# Recognizing the Acidic Surface of a PRC-Barrel Protein

A site rich in carboxylates and exposed backbone is well served by water, and a binder must compensate for the hydration it displaces. This was the problem posed by the target, a PRC-barrel domain containing protein from Halobacteria, where a few aliphatic side chains lay among many polar groups.

Target sequence: MAATLTDDEVGKTVVDAEQKELGIVAKVDGGRAYVDPNPSVAEHVMAAVGWEGEDEEDYLVTEDMIASVGDEIVLQGDL

Starting minibinder, 76 residues: SHYRKALFMRLARENVKEAVNVLDELIREPGAVSNLDLIDFYDAAAAQAAIEKKPKDRRLYGHIMRKISRKLAKRQ

The predicted pose of the binder on its target:
Amino acid sequence: MAATLTDDEVGKTVVDAEQKELGIVAKVDGGRAYVDPNPSVAEHVMAAVGWEGEDEEDYLVTEDMIASVGDEIVLQGDL
Amino acid sequence: SHYRKALFMRLARENVKEAVNVLDELIREPGAVSNLDLIDFYDAAAAQAAIEKKPKDRRLYGHIMRKISRKLAKRQ
Repeated sequence: MAATLTDDEVGKTVVDAEQKELGIVAKVDGGRAYVDPNPSVAEHVMAAVGWEGEDEEDYLVTEDMIASVGDEIVLQGDL
Repeated sequence: SHYRKALFMRLARENVKEAVNVLDELIREPGAVSNLDLIDFYDAAAAQAAIEKKPKDRRLYGHIMRKISRKLAKRQ
């Protein structure tokens, strides 16, 4: 089933396929989740998920990056 | 901006999702909030985080605090 992002996702933790916590969903708009990454996320992980170079406001996750939506947002493992 | 500052302070207690939206607007507009305003906003978010039982809302207060901290650091 394709992932669908709604306001219910706001405040959920975002994890990678190995359950590493990457950040939290700060806002959802237009099928995109705006993610506040955890301060401890290494720079190379940020680059791998495409979050490099953005300002401090927003890091975007689109529905095609998501493996599942439940209590947590799980990103696909090839990030 | 006086109205929007008061709106943020009320929303921090009542609707943290909307408080995030209002903060984003205030921070993006040059001159809309002073450093003293941001410190007040940070303290309000911290107070709410300390008593908030819903994990999702508590994480959003943490987001507010981090966003304010980053903004203050840029002004230094």

The binder faced the site with its second and fourth helices. Each variant was compared with the baseline, the best design up to that point. All structures and binding effects described here were computed, not measured.

## Lysine 67 to asparagine

Replacing lysine 67 with asparagine in the binder's fourth helix was predicted to strengthen binding. The lysine had only grazed target Glu57, and the asparagine made equally marginal contact with target Glu56, so the contacts did not explain the gain. This variant became the baseline.

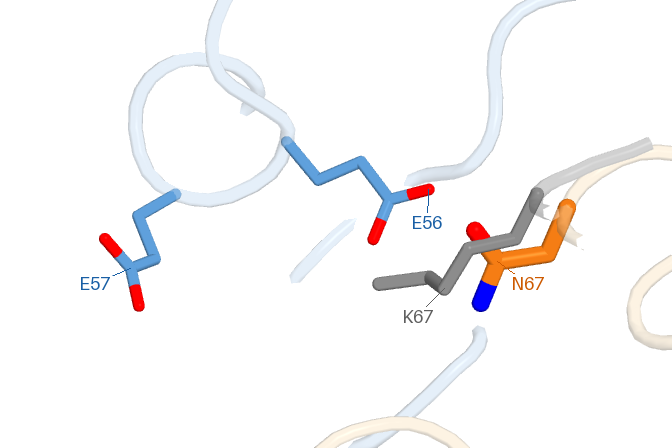
Lysine 67 (gray) to asparagine (orange), with target Glu56 and Glu57 in blue. These views use one predicted model apiece and draw its polar contacts as dashes; the description keeps to bonds found in a majority of the models.

## Lysine 17 to arginine

Changing lysine 17 to arginine in the second helix brought a large predicted loss. The lysine had hydrogen-bonded to the backbone of target Asp7 and rested against target Val10, whereas the variant could not be placed reliably. Since charge was conserved, the broader guanidinium group may have fitted poorly.

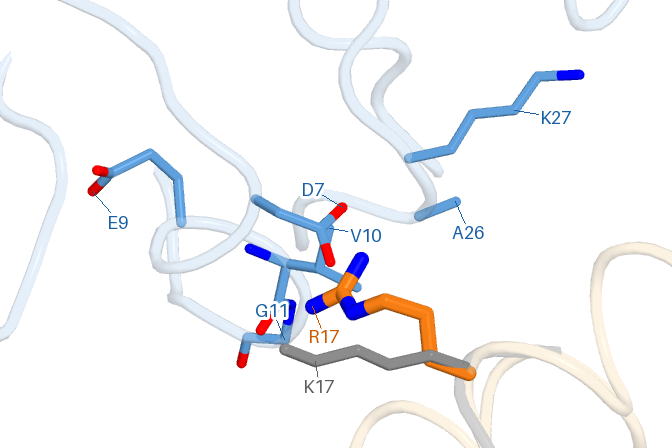
Lysine 17 to arginine, overlaid on the baseline pose near target Asp7 and Val10.

## Arginine 59 to valine

The change of arginine 59 to valine, in the fourth helix, underperformed badly in silico. Arginine had donated a hydrogen bond to the backbone of target Gly11 and lain against target Ile24. Valine's side chain has no donor, which may explain why no dependable binding mode emerged.

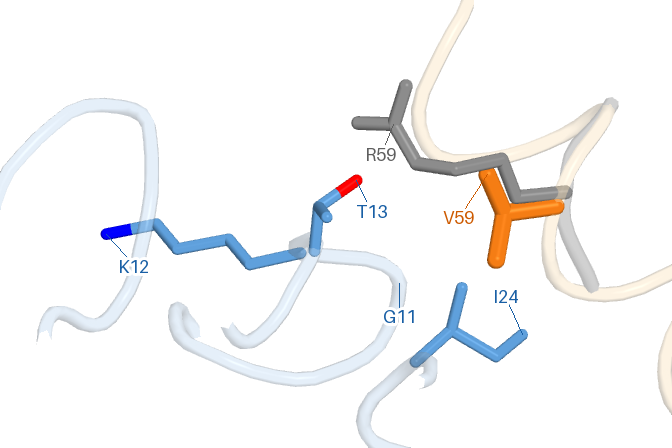
Arginine 59 to valine, overlaid on the baseline pose beside target Gly11 and Ile24.

## Asparagine 21 to aspartate

Converting asparagine 21 to aspartate put the design far behind in the prediction. This second-helix residue had merely brushed target Lys27, a contact that did not account for the variant's uncertain placement. Added negative charge facing an acidic protein was one possible cause.

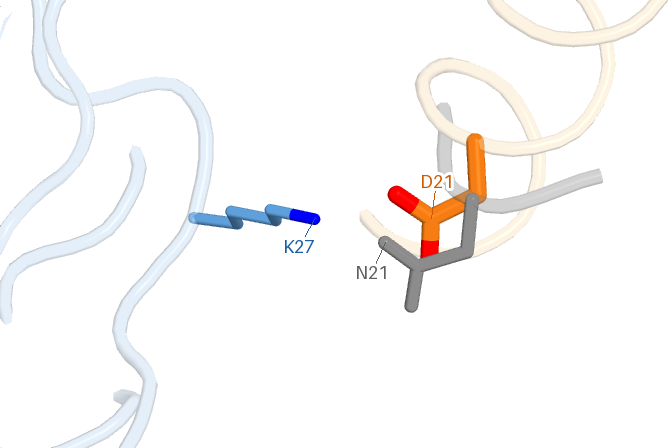
Asparagine 21 to aspartate, with target Lys27.

## Lysine 56 to tyrosine

Replacement of lysine 56 with tyrosine was predicted to weaken binding greatly. From the fourth helix, lysine had hydrogen-bonded to the backbone of target Asp8 and stretched along target Gly11 and Lys12. The variant gave no convincing complex, perhaps because a rigid, neutral ring could not follow that path.

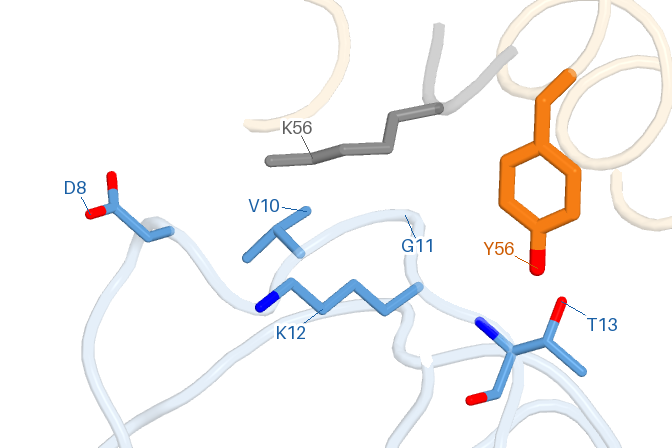
Lysine 56 to tyrosine, superimposed on the baseline pose with target Asp8, Gly11 and Lys12.

## Arginine 66 to lysine

A steep predicted loss followed the change of arginine 66 to lysine in the fourth helix. Arginine had formed a salt bridge with Asp36 on a target strand, and without it the binder's orientation was uncertain. Charge alone apparently could not substitute for the reach and multiple donors of the guanidinium group.

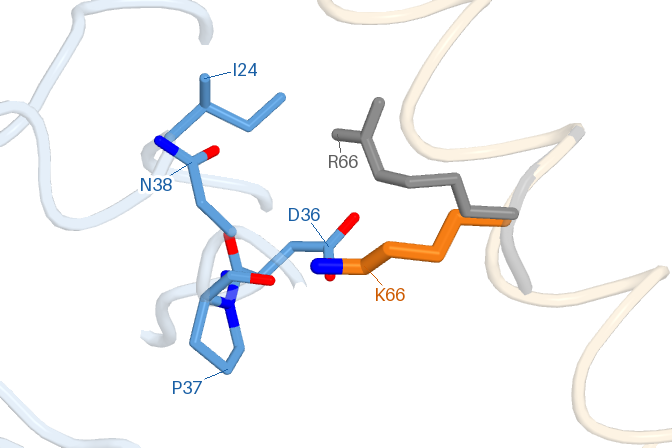
Arginine 66 to lysine, overlaid on the baseline pose near target Asp36 and Asn38.

## Arginine 28 to glutamate

Switching arginine 28 to glutamate in the second helix was predicted to diminish binding sharply. Although close to the positive target Lys27, arginine had paired with target Glu57. The reversal probably turned that attraction into repulsion, and the modelled complex was unreliable.

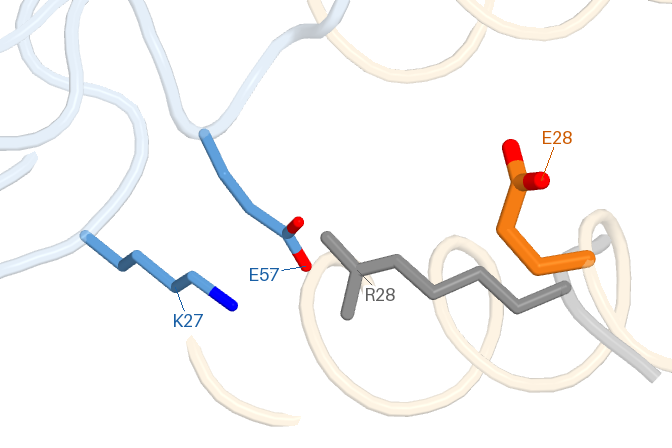
Arginine 28 to glutamate, superimposed on the baseline pose with target Lys27 and Glu57.

## Aspartate 24 to tryptophan

The variant taking aspartate 24 to tryptophan came out far behind in the prediction. This second-helix aspartate had paired with target Lys27 in the starting design, but in the baseline it lay near the similarly charged target Glu56. Any relief of repulsion may have been outweighed by the indole's bulk, as no trustworthy arrangement was found.

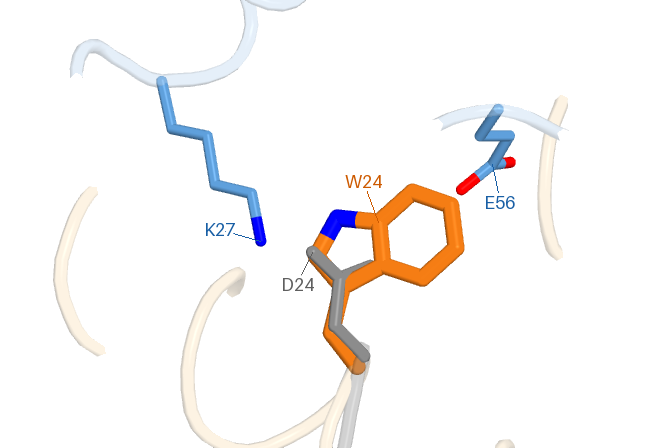
Aspartate 24 to tryptophan, overlaid on the baseline pose beside target Lys27 and Glu56.

## Lysine 74 to asparagine

Changing lysine 74 to asparagine, late in the fourth helix, underperformed severely in silico. The lysine had only skimmed target Glu54, too little to explain why the variant's position became doubtful. Lost long-range attraction to the acidic target may have contributed.

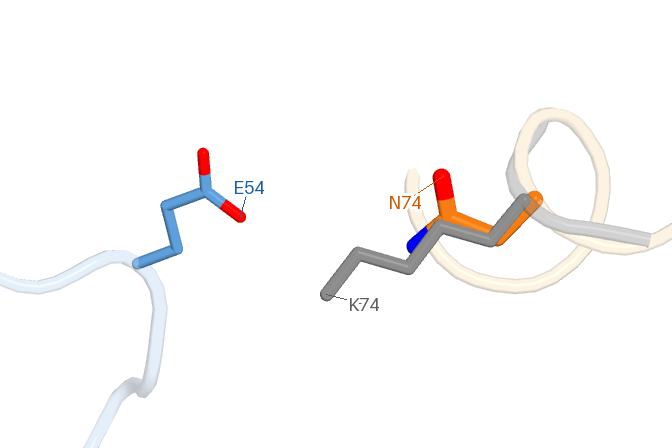
Lysine 74 to asparagine, laid onto the baseline pose with target Glu54.

## Histidine 63 to phenylalanine

Predicted binding weakened greatly on going from histidine 63 to phenylalanine. Midway along the fourth helix, histidine had nestled against target Ala26 and Asp36 and hydrogen-bonded to the latter. The variant had no well-defined placement, suggesting that a ring covering this carboxylate also needed to offer it a polar partner.

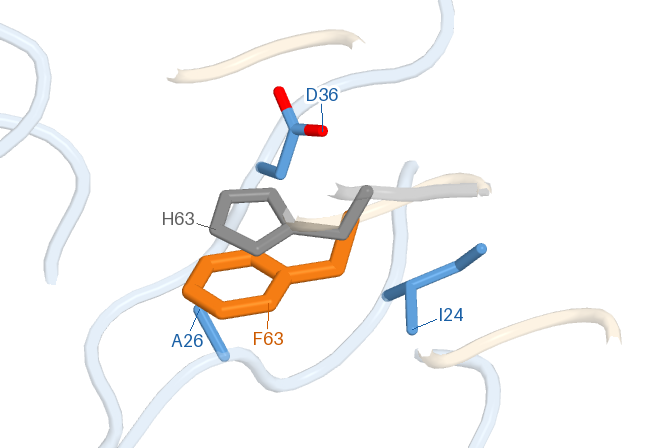
Histidine 63 to phenylalanine, with target Ile24, Ala26 and Asp36.

## Arginine 59 to asparagine

The change of arginine 59 to asparagine outperformed the baseline in silico. Asparagine kept the hydrogen bond to the target's Gly11 backbone and the contact with its Ile24, and added a hydrogen bond to its Thr13. Elsewhere, binder Lys56 gained a salt bridge with target Asp8, and binder His63 met target Ile24.

A compact amide seemed to suit this strand, offering the hydrogen bonding that valine lacked with less flexibility to surrender than arginine. Asn59 joined Asn67 in the baseline.

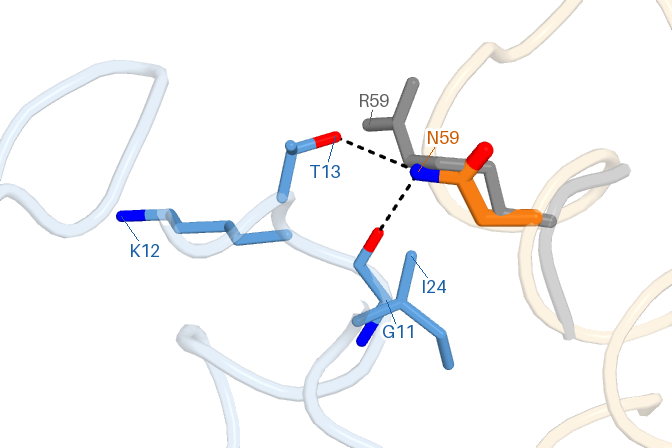
Arginine 59 to asparagine, with target Gly11, Lys12, Thr13 and Ile24.

## Arginine 28 to lysine

Exchanging arginine 28 for lysine left predicted binding about the same. Lysine preserved the salt bridge with target Glu57, though it sat near target Lys27. Together with the glutamate variant, this suggested that positive charge mattered more here than shape. The baseline kept Arg28.

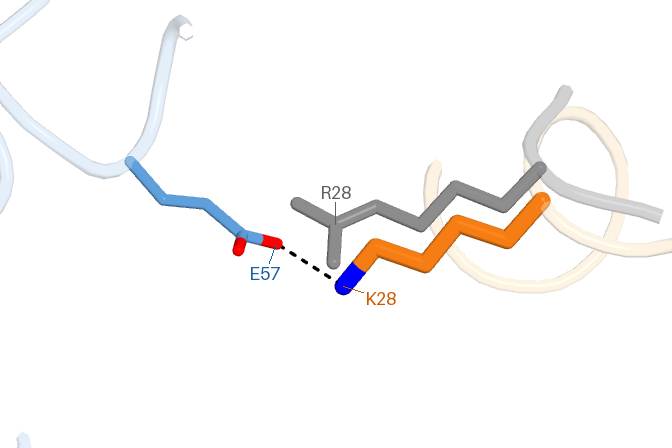
Arginine 28 to lysine, with target Glu57.

## Arginine 70 to histidine

Replacing arginine 70 with histidine in the fourth helix was predicted to diminish binding. Arginine had formed salt bridges with target Asp36 and Glu56, while histidine made no persistent contact. Shorter and mostly neutral, it was probably unable to engage these carboxylates.

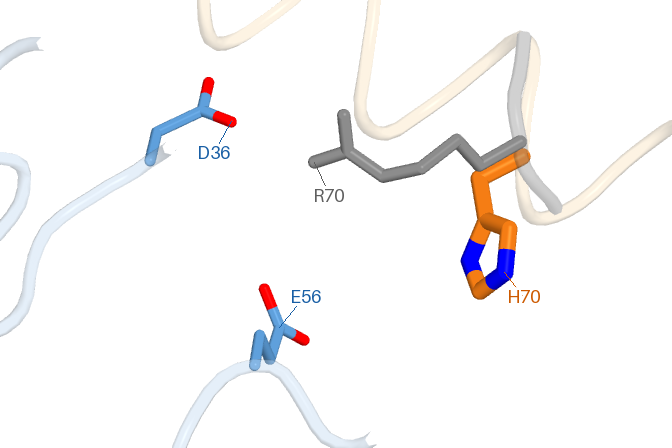
Arginine 70 to histidine, with target Asp36 and Glu56.

## Glycine 62 to glutamate

A predicted gain came from changing glycine 62 to glutamate in the fourth helix. Glycine had made no lasting contact, whereas glutamate lay against target Ile24. Binder His63 lost its own contact with that residue, but binder Arg66 gained hydrogen bonds to target Asn38 and the backbone of target Asp36.

Glutamate's methylene groups can cover a nonpolar side chain, and it favors a helix more than glycine does. Either effect may have outweighed the added negative charge. Glu62 was carried forward.

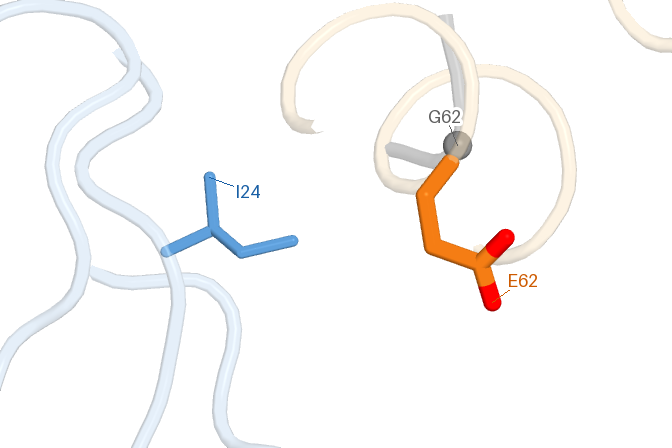
Glycine 62 to glutamate, with target Ile24.

## Arginine 66 to valine

Taking arginine 66 to valine produced a large predicted loss. By now the arginine engaged both the side chain and backbone of target Asp36, hydrogen-bonded to target Asn38 and leaned on target Pro39. As with lysine, no credible complex resulted, again pointing to a need for the guanidinium group.

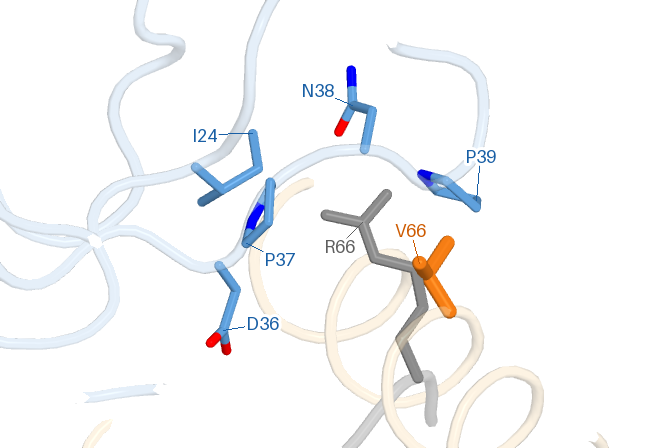
Arginine 66 to valine, with target Asp36, Asn38 and Pro39.

## Lysine 71 to glutamate

The change of lysine 71 to glutamate came out roughly level in the prediction. Neither side chain at this fourth-helix position touched the target consistently, which probably explained the tolerance of a charge reversal. The replacement was not retained.

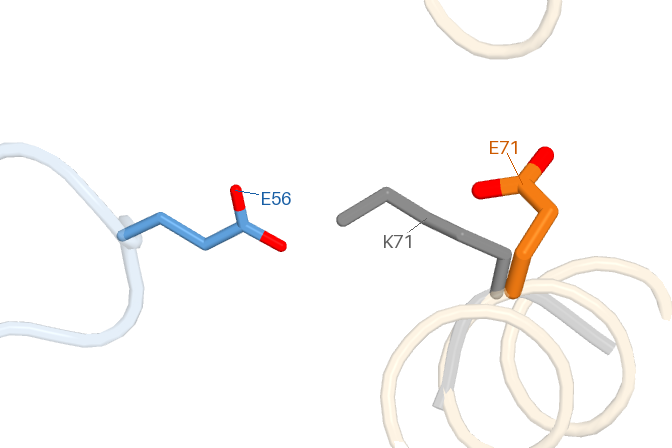
Lysine 71 to glutamate, with target Glu56.

## Asparagine 59 to arginine

Returning asparagine 59 to arginine was predicted to weaken binding. The target's Gly11 backbone and Ile24 remained engaged, but the hydrogen bond to its Thr13 disappeared, and binder Glu62 lost contact with target Ile24. The smaller amide thus appeared to fit both the strand and its own neighbor better, and Asn59 stayed.

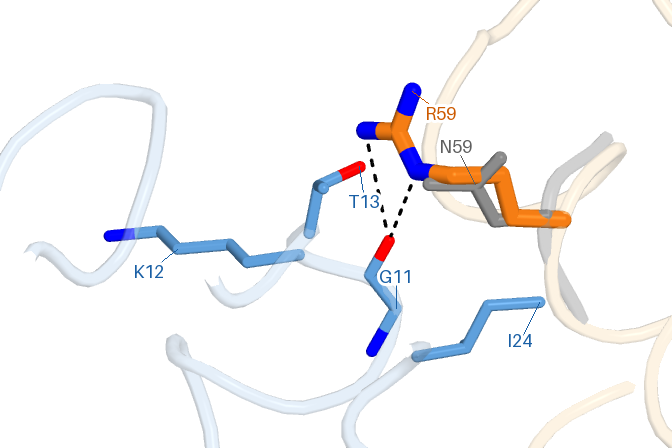
Asparagine 59 to arginine, with target Gly11, Thr13 and Ile24.

## The final design and the demands of the site

The best design combined lysine 67 to asparagine, arginine 59 to asparagine and glycine 62 to glutamate. It came out far ahead of the starting binder in the prediction, with a confidently modelled interface.

Final sequence: SHYRKALFMRLARENVKEAVNVLDELIREPGAVSNLDLIDFYDAAAAQAAIEKKPKDRNLYEHIMRNISRKLAKRQ

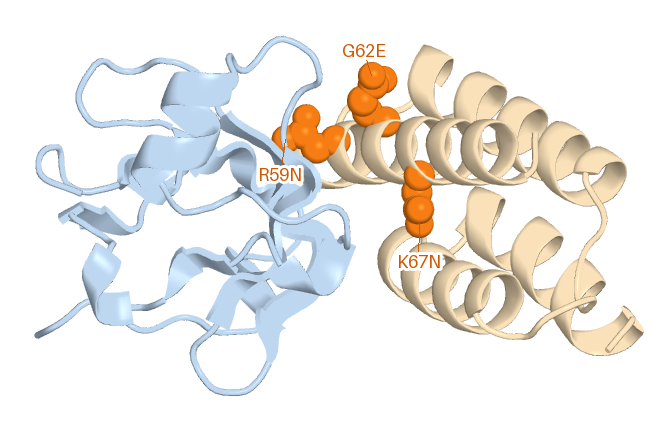
The final complex, with the target pale blue, the binder pale orange, and the side chains of binder Asn59, Glu62 and Asn67 as orange spheres.

The predictions favored a fourth helix that surrounded target Asp36 with polar partners: a hydrogen-bonding ring at binder position 63 and arginines at 66 and 70. Along the same helix, they preferred a short amide at 59 for target Gly11 and Thr13, and a flexible lysine at 56 for target Asp8. Binder Leu60 and Glu62 covered target Val10 and Ile24, respectively, although Leu60 was never varied. On the second helix, they favored lysine at 17 beside target Asp7 and either arginine or lysine at 28 opposite target Glu57.

The predictions argued against nonpolar replacements for the binder's hydrogen-bond donors at 59, 63 and 66, bulky aromatics at 24 and 56, acids at 21 and 28, and loss of the positive charge at 70 or 74. Even exchanges between lysine and arginine were disfavored at 17 and 66, suggesting that this surface required the proper reach and hydrogen-bond geometry as well as complementary charge.